The binder in this study covers a patch of a lipocalin/cytosolic fatty-acid binding domain protein from Oikopleura dioica. The patch is a helical stretch bearing a tryptophan, small greasy side chains and several positive charges, flanked by loop residues. The structures and binding outcomes here are all predictions, with no measured affinities behind them.

The target sequence is: MVPKEIQNLAATWKQTGQENIDKQLEAAGLGWAKRKIAVNLSTTVTFSFPDDDTFYVDFVTKVMSKKEKFSISKVTKHKNFLDEDVESELFVEDGHLVMVTKGGSPGEIRTVRIVEGDKLTIKTTVVKKNVTGIRTFERQK

The starting binder, a 66-residue miniprotein, is: GVTEEELDELYKEAARKAKDPFLLLDVIYRVVNGGDGEVEIDTDDEEEAEVLRELVRALRRYLRQQ

Predicted structure:
Amino acid sequence: MVPKEIQNLAATWKQTGQENIDKQLEAAGLGWAKRKIAVNLSTTVTFSFPDDDTFYVDFVTKVMSKKEKFSISKVTKHKNFLDEDVESELFVEDGHLVMVTKGGSPGEIRTVRIVEGDKLTIKTTVVKKNVTGIRTFERQK
Amino acid sequence: GVTEEELDELYKEAARKAKDPFLLLDVIYRVVNGGDGEVEIDTDDEEEAEVLRELVRALRRYLRQQ
């Protein structure tokens, strides 16, 4: 059973705002072009839990889409946005889903997904530089 | 060489002339993923096309410096 505290992530979410994303992406090592694209494209993200151990992240923009699969209980090996091999681990902290990603050039990346009713806040931190970017979303029907 | 500030100025100029903001971002995406390959600029507006071509040239120069 997926932890009750994070079951409400399962929805489609449309971006409503962002803060400090350019600086967070710069701290993560993204160049000018990738930052310009990421900052200027609205994101729609769908989260789902197809079974007790699987978390899907499906995001879509006007220029690209990507679907990622994560294990809730085990470390997942995948590629970061710099196309580097990384490992991610999921856990629940203070009632929120936390993802810690390691192994890439930016070092540890910490992503916290906070649901408050029909609002979602995603905070992404480049830990070694202490730089956090924030995206906000609204739940879709 | 080409600086991020120079790229930002070209981006702003292209955004002012863009009839479709998606075209500008698509052009940038294609340069990043296509390297030195041909980038089709799908517009009838010569001013828009000229700014986008200038941005493409500047962005390629910047990327080679990295």
């Amino acid at each position: 059973m997926v932890p009750k505290e994070i079951q409400n992530l399962a929805a489609t979410w449309k971006q409503t705002g962002q803060e400090n994303i350019d600086k967070q992406l710069e701290a993560a090592g993204l160049g000018w072009a990738k930052r310009k694209i990421a900052v200027n494209l609205s994101t729609t993200v769908t989260f789902s839990f197809p079974d007790d151990d699987t978390f899907y992240v499906d995001f879509v923009t006007k220029v690209m889409s990507k679907k990622e699969k994560f294990s809730i209980s085990k470390v997942t090996k995948h590629k970061n946005f710099l196309d580097e091999d990384v490992e991610s681990e999921l856990f629940v902290e203070d009632g929120h889903l936390v993802m810690v990603t390691k192994g890439g050039s930016p070092g540890e990346i910490r992503t916290v997904r906070i649901v408050e009713g029909d609002k979602l806040t995603i905070k992404t931190t480049v830990v070694k530089k202490n730089v956090t970017g924030i995206r906000t979303f609204e739940r879709q029907k | 060489g080409v600086t991020e500030e120079e790229l930002d100025e070209l981006y702003k100029e292209a955004a002012r002339k863009a009839k479709d903001p998606f075209l500008l971002l698509d052009v940038i995406y294609r340069v990043v993923n296509g390297g030195d390959g041909e980038v089709e600029i799908d517009t009838d507006d010569e001013e828009e096309a000229e700014v986008l071509r200038e941005l493409v040239r500047a962005l390629r120069r910047y990327l080679r410096q990295q």

The binder's first helix sets Glu4, Leu7, Asp8 and Tyr11 around the target's Trp32, which Leu59 and Tyr62 reach from the third helix. Its second helix runs past the target's Ala33 and Ile37 toward Leu41, Lys62 and Val63. Each mutant is built on the best design so far and compared with it. Replaced residues always belong to the binder.

E6D/Y11L brings a large predicted loss. Position 6 makes no steady contact either way. Leu11 still touches the target's Trp32 and Lys36, but it lacks the hydroxyl to keep tyrosine's hydrogen bond to Asn40, a plausible cause.

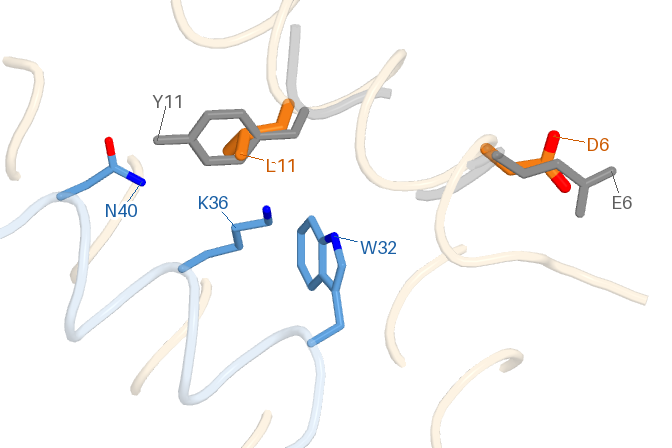
E6D/Y11L near the target's Trp32, Lys36 and Asn40, with old side chains gray, new ones orange and target residues blue. Dashes in these pictures mark polar contacts in a single prediction; some don't hold up in repeat predictions, and the text doesn't count them.

With E4I/D8N, the predicted loss is also large, and the binder cannot be placed reliably. Glu4 and Asp8 originally form salt bridges with the target's Arg35 and Lys36. Removing both charges may be too costly, though their effects cannot be separated.

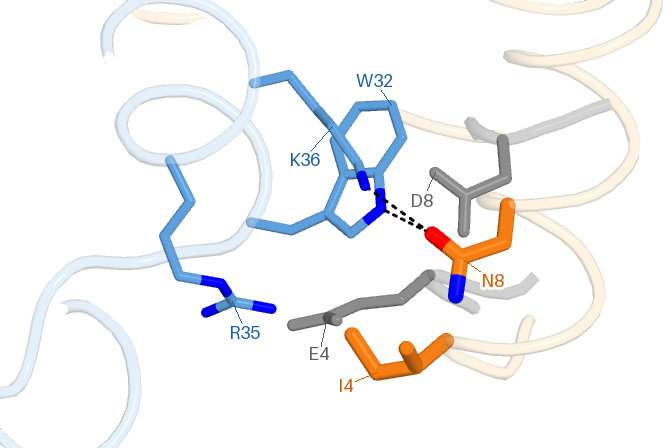
E4I/D8N beside the target's Trp32, Arg35 and Lys36.

F22E/Y62Q yields a predicted gain and becomes the best design so far. Phe22 lies against the target's Lys62 and Val63; Glu22 keeps only the lysine, whose positive charge probably suits an acid. Gln62 gives up tyrosine's contact with the target's Trp32.

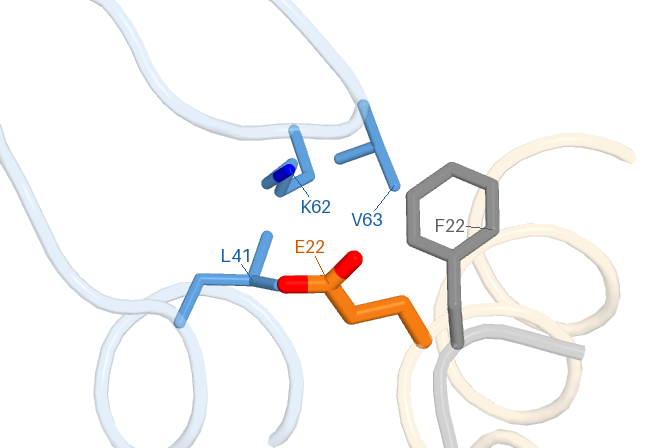
F22E with the target's Leu41, Lys62 and Val63.

L7V/V32L ends in a large predicted loss, with no dependable binding position. It shortens a side chain resting on the target's Trp32 and enlarges one against Ala33 and Lys34. Either could spoil a close fit.

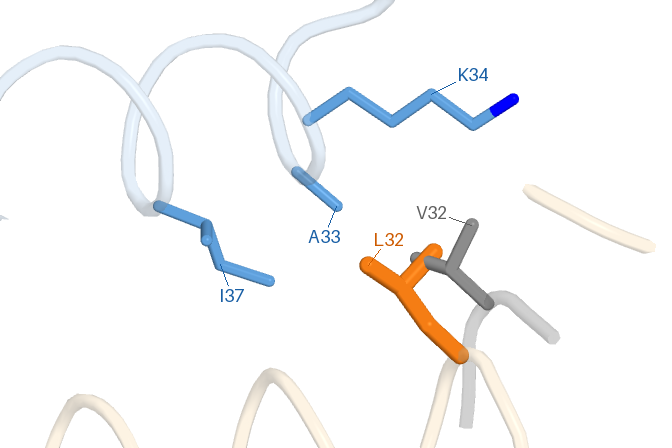
V32L facing the target's Ala33, Lys34 and Ile37.

For L7Y/D26L/V32L, a large loss is again predicted, and the placement is uncertain. Asp26 only grazes the target's Val63, so suspicion falls on the bulkier residues at 7 and 32, although neither is tested alone.

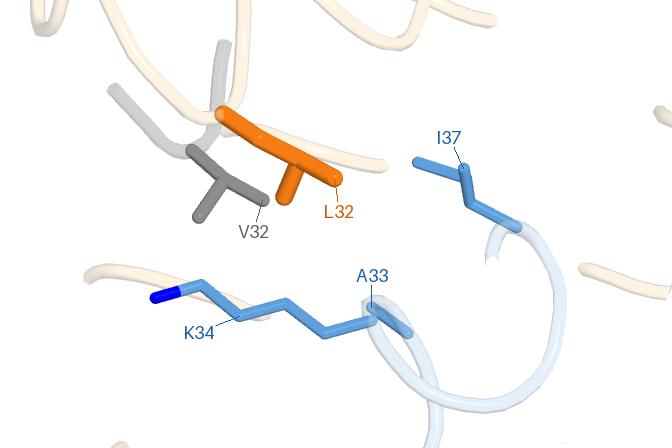
V32L among the target's Ala33, Lys34 and Ile37.

L7V/E22Q likewise gives a large predicted loss and no trustworthy complex. It trims the side chain against the target's Trp32 and removes the charge beside Lys62. Valine at 7 has now accompanied such a loss with two different partners.

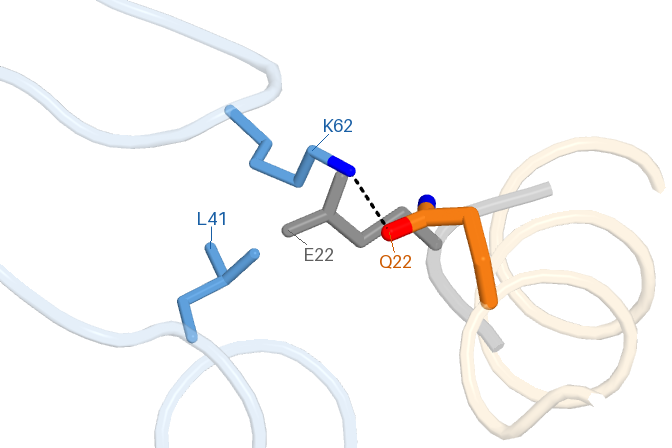
E22Q near the target's Leu41 and Lys62.

A large predicted loss follows I28V/Y29G. Val28 keeps the target's Ala33 and Ile37 but no longer reaches Trp32. Gly29 has no ring to cover Ile37 and Met64, so greasy target surface is probably left bare.

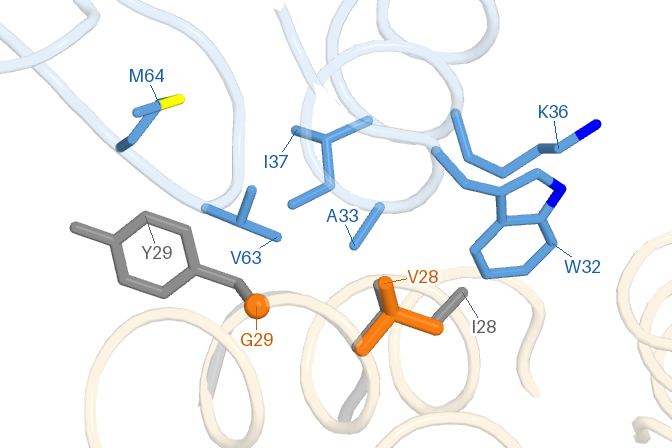
I28V/Y29G with the target's Trp32, Ala33, Lys36, Ile37, Val63 and Met64.

L7F/Y11M produces a large predicted loss, leaving the binder's position unresolved. Both original residues lean on the target's Trp32, and Tyr11 also meets Lys36. The replacements remain hydrophobic, which suggests that shape matters here too.

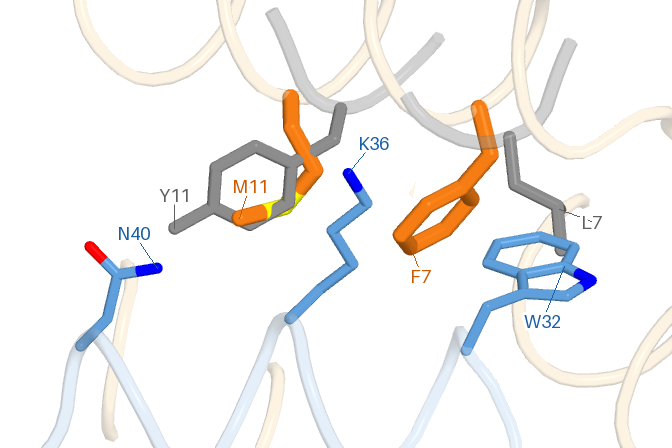
L7F/Y11M around the target's Trp32, Lys36 and Asn40.

E22L/Y29F/L55F registers a predicted loss. Phe29 adds the target's Val63 to its contacts with Ile37 and Met64, and Phe55 settles against Trp32. However, the binder's Leu59 leaves the target's Ala33, and Leu22 meets Lys62 without a complementary charge, which may outweigh the added packing.

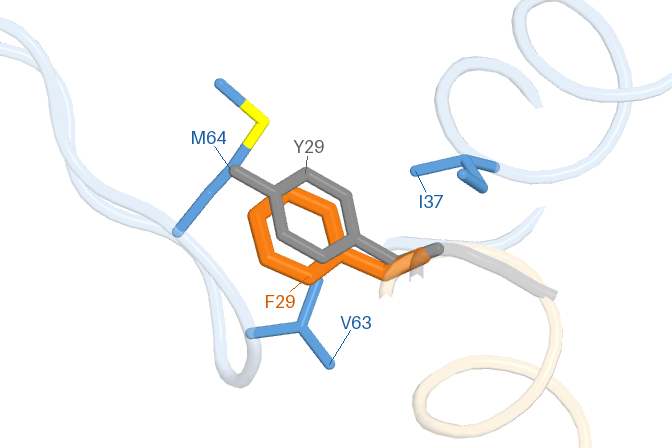
Y29F against the target's Ile37, Val63 and Met64.

I28L/V32A leaves predicted binding about unchanged and is not kept. Leu28 trades the target's Ala33 for Lys36 while holding Trp32 and Ile37, and Ala32 only skims Ala33 and Lys34. In this pairing, a smaller residue at 32 is tolerated.

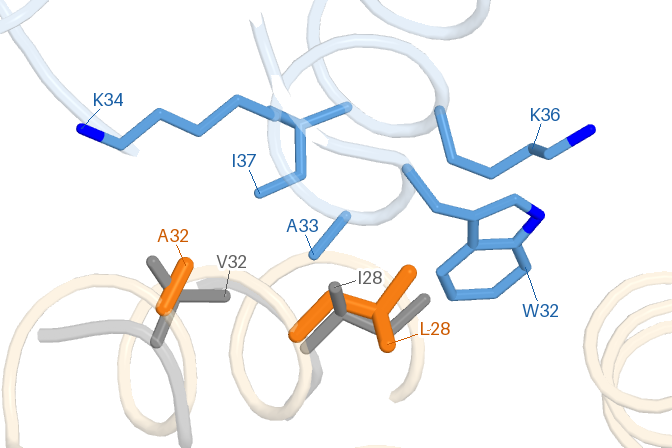
I28L/V32A with the target's Trp32, Ala33, Lys34, Lys36 and Ile37.

L25G/D26V delivers a large predicted gain and is carried forward. Gly25 largely surrenders leucine's contacts with the target's Asn40 and Leu41, while Val26 presses against Lys62 and Val63, where aspartate only brushed the valine. The binder's Leu24 now reaches the target's Asn40, and Glu22 meets Leu41 and hydrogen-bonds to the backbone of Ser42.

Removing the leucine may let the second helix reseat, though the replacements share the credit. The gain comes despite the binder's Glu4 and Asp8 losing their salt bridges and Ile28 leaving the target's Trp32.

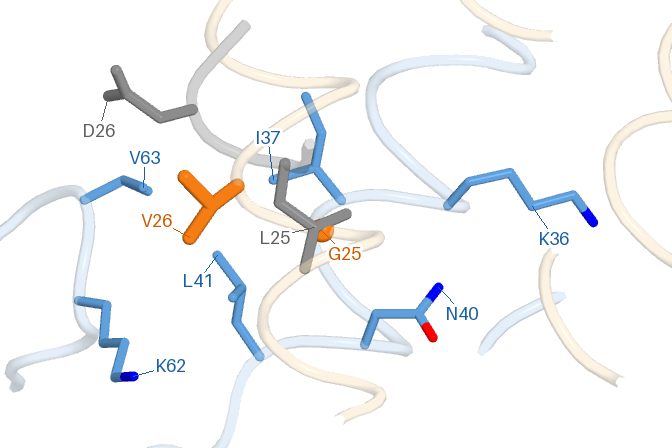
L25G/D26V with the target's Lys36, Ile37, Asn40, Leu41, Lys62 and Val63.

D8E/E22R/L24I results in a predicted loss. Glu22, by now salt-bridged to the target's Lys62, gives way to a like-charged arginine that loses both this bridge and the bond to Ser42. Ile24 withdraws from the target's Asn40. Salt bridges from Glu8 and Glu4 to the target's Lys36 and Arg35 apparently cannot compensate.

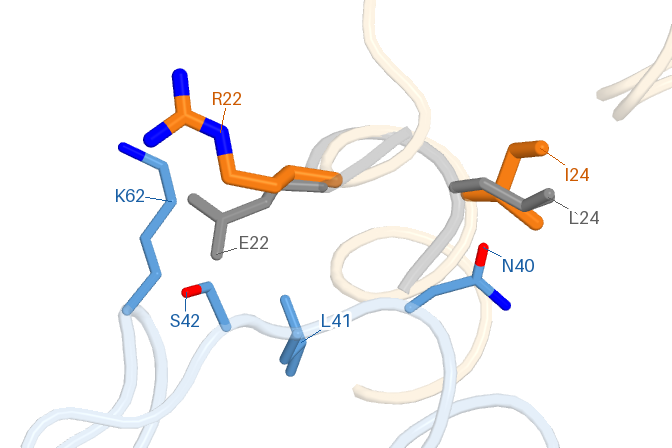
E22R/L24I near the target's Asn40, Leu41, Ser42 and Lys62.

The predicted loss for P21S/E22K is large. Position 21 just grazes the target's Asn40 before and after, though removing proline could alter the helix's start. Lys22 drops glutamate's links to the target's Ser42 and Lys62, again suggesting that positive charge is unwelcome.

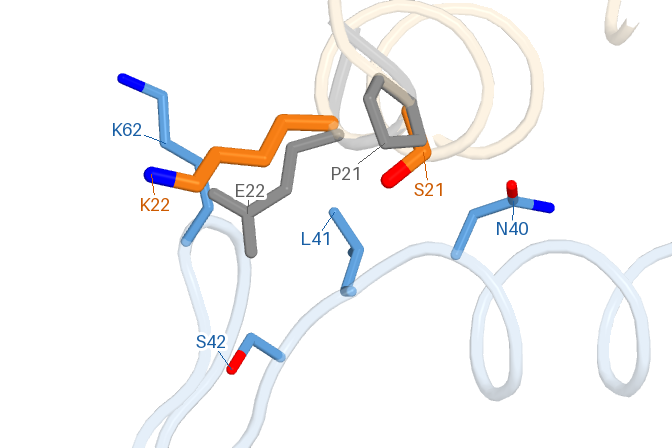
P21S/E22K beside the target's Asn40, Leu41, Ser42 and Lys62.

E4V/E22L comes out as a predicted loss. Val4 preserves contact with the target's Trp32. Leu22 touches Lys62 but can form neither the salt bridge nor the backbone hydrogen bond, making it the likelier cause.

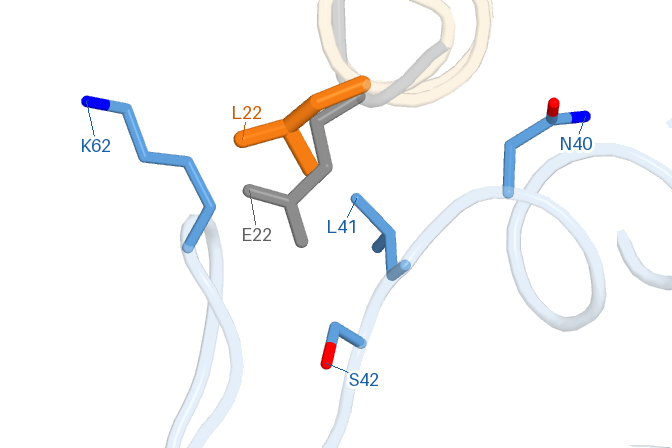
E22L with the target's Asn40, Leu41, Ser42 and Lys62.

D8L/Y29L/L55Y incurs a large predicted loss, and no convincing complex emerges. Leucine cannot make Asp8's hydrogen bond to the target's Trp32, and at 29 it replaces a ring spanning Ile37 and Val63. Tyr55 also adds bulk near the tryptophan, so any of the three could contribute.

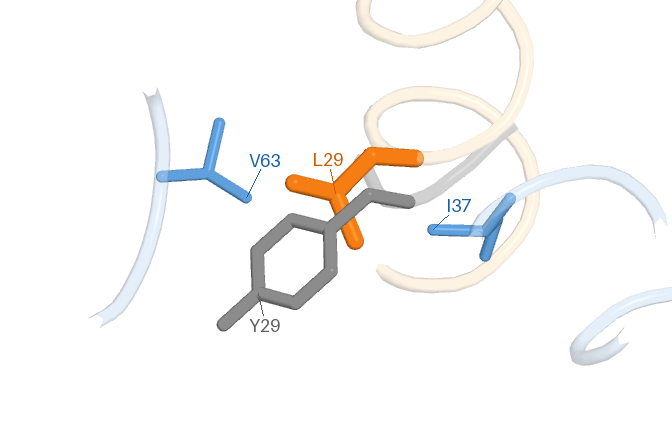
Y29L facing the target's Ile37 and Val63.

K12D/A18V/Q62Y earns a predicted gain and takes over as the best design so far. Positions 12 and 18 make no steady target contact in either form, and the restored Tyr62 only brushes the target's Trp32. The contacts do not explain this gain.

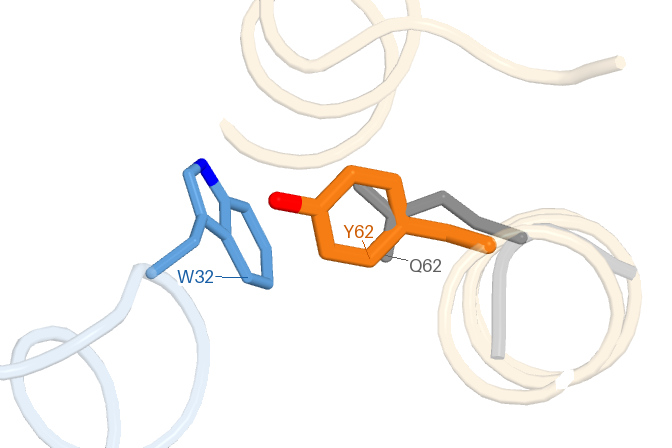
Q62Y near the target's Trp32.

E22Q/L24F leads to a predicted loss. Phe24 meets the target's Asn40, as leucine does. Gln22 is nearly glutamate's shape, yet it loses the target's Leu41, the bond to Ser42 and the salt bridge to Lys62, pointing to the charge itself.

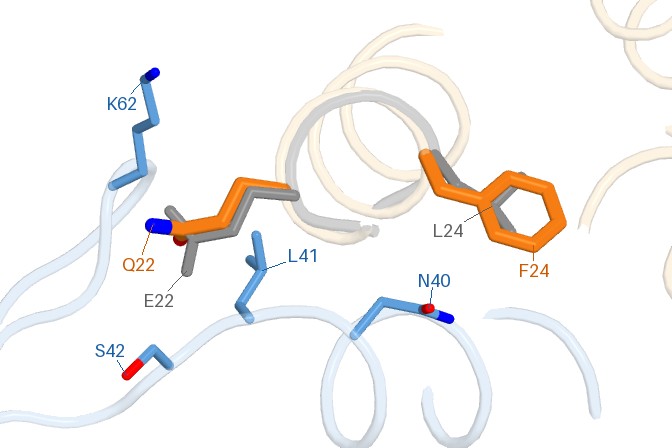
E22Q/L24F with the target's Asn40, Leu41, Ser42 and Lys62.

Y11I/R16K shows a large predicted loss. Position 16 stays out of contact. Ile11, like leucine earlier, retains the target's Trp32 and Lys36 but forfeits the hydrogen bond to Asn40. The binder's Glu22 also loses its salt bridge, hinting at a wider shift.

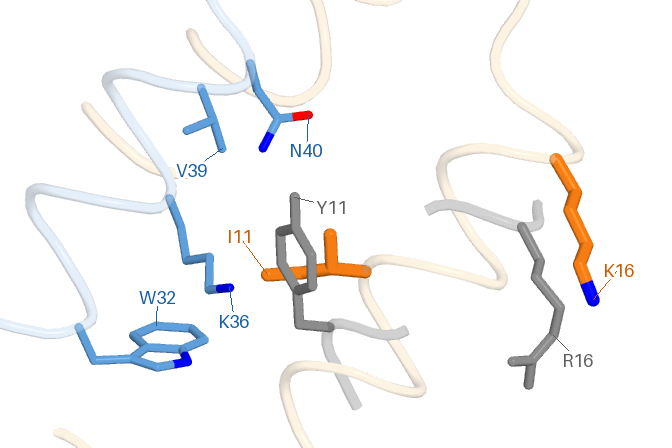
Y11I/R16K with the target's Trp32, Lys36, Val39 and Asn40.

From E22I/I28A comes a large predicted loss. Ile22 keeps only a nonpolar contact with the target's Lys62, and Ala28 retains Ile37 but loses Ala33. New contacts from the binder's Val32 and Leu59 seem insufficient to make up for this.

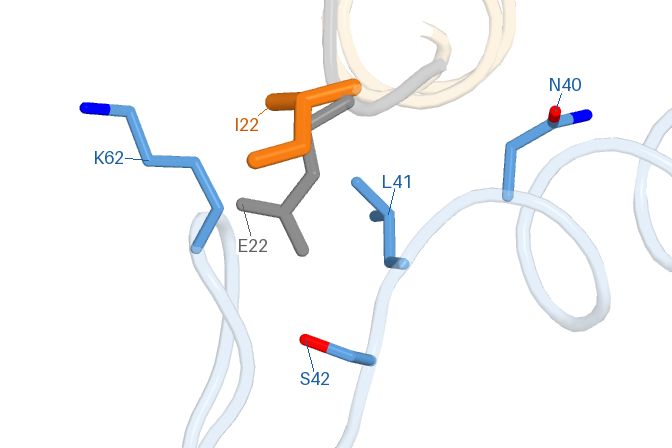
E22I near the target's Asn40, Leu41, Ser42 and Lys62.

The best design overall carries K12D/A18V/F22E/L25G/D26V, with Tyr62 back as it began. It has a confidently modelled interface and a large predicted gain over the start.

Its sequence is: GVTEEELDELYDEAARKVKDPELLGVVIYRVVNGGDGEVEIDTDDEEEAEVLRELVRALRRYLRQQ

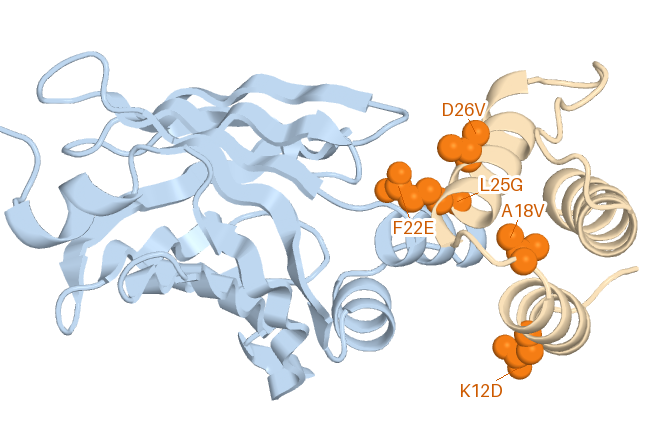
The whole final complex, with the target pale blue, the binder pale orange and side chains that differ from the start as orange spheres.

The predictions favor a binder that surrounds the target's Trp32 with leucines at 7 and 59, a hydrogen-bond acceptor at 8, and a tyrosine at 11 that also bonds to Asn40. Along the second helix, they favor a medium hydrophobic residue at 28 and an aromatic ring at 29 over the target's Ile37, and glycine at 25 paired with valine at 26. Position 22 does best as glutamate, reaching the target's Lys62 and the backbone of Ser42.

They argue against neutral or positive residues at 22, changing Leu7, losing Tyr11, shrinking 28 or 29, and perhaps enlarging 32. Salt bridges to the target's Arg35 and Lys36 appear dispensable once the second helix is well seated. Because every mutant combines replacements, these preferences remain inferences, firmest where the same pattern recurs.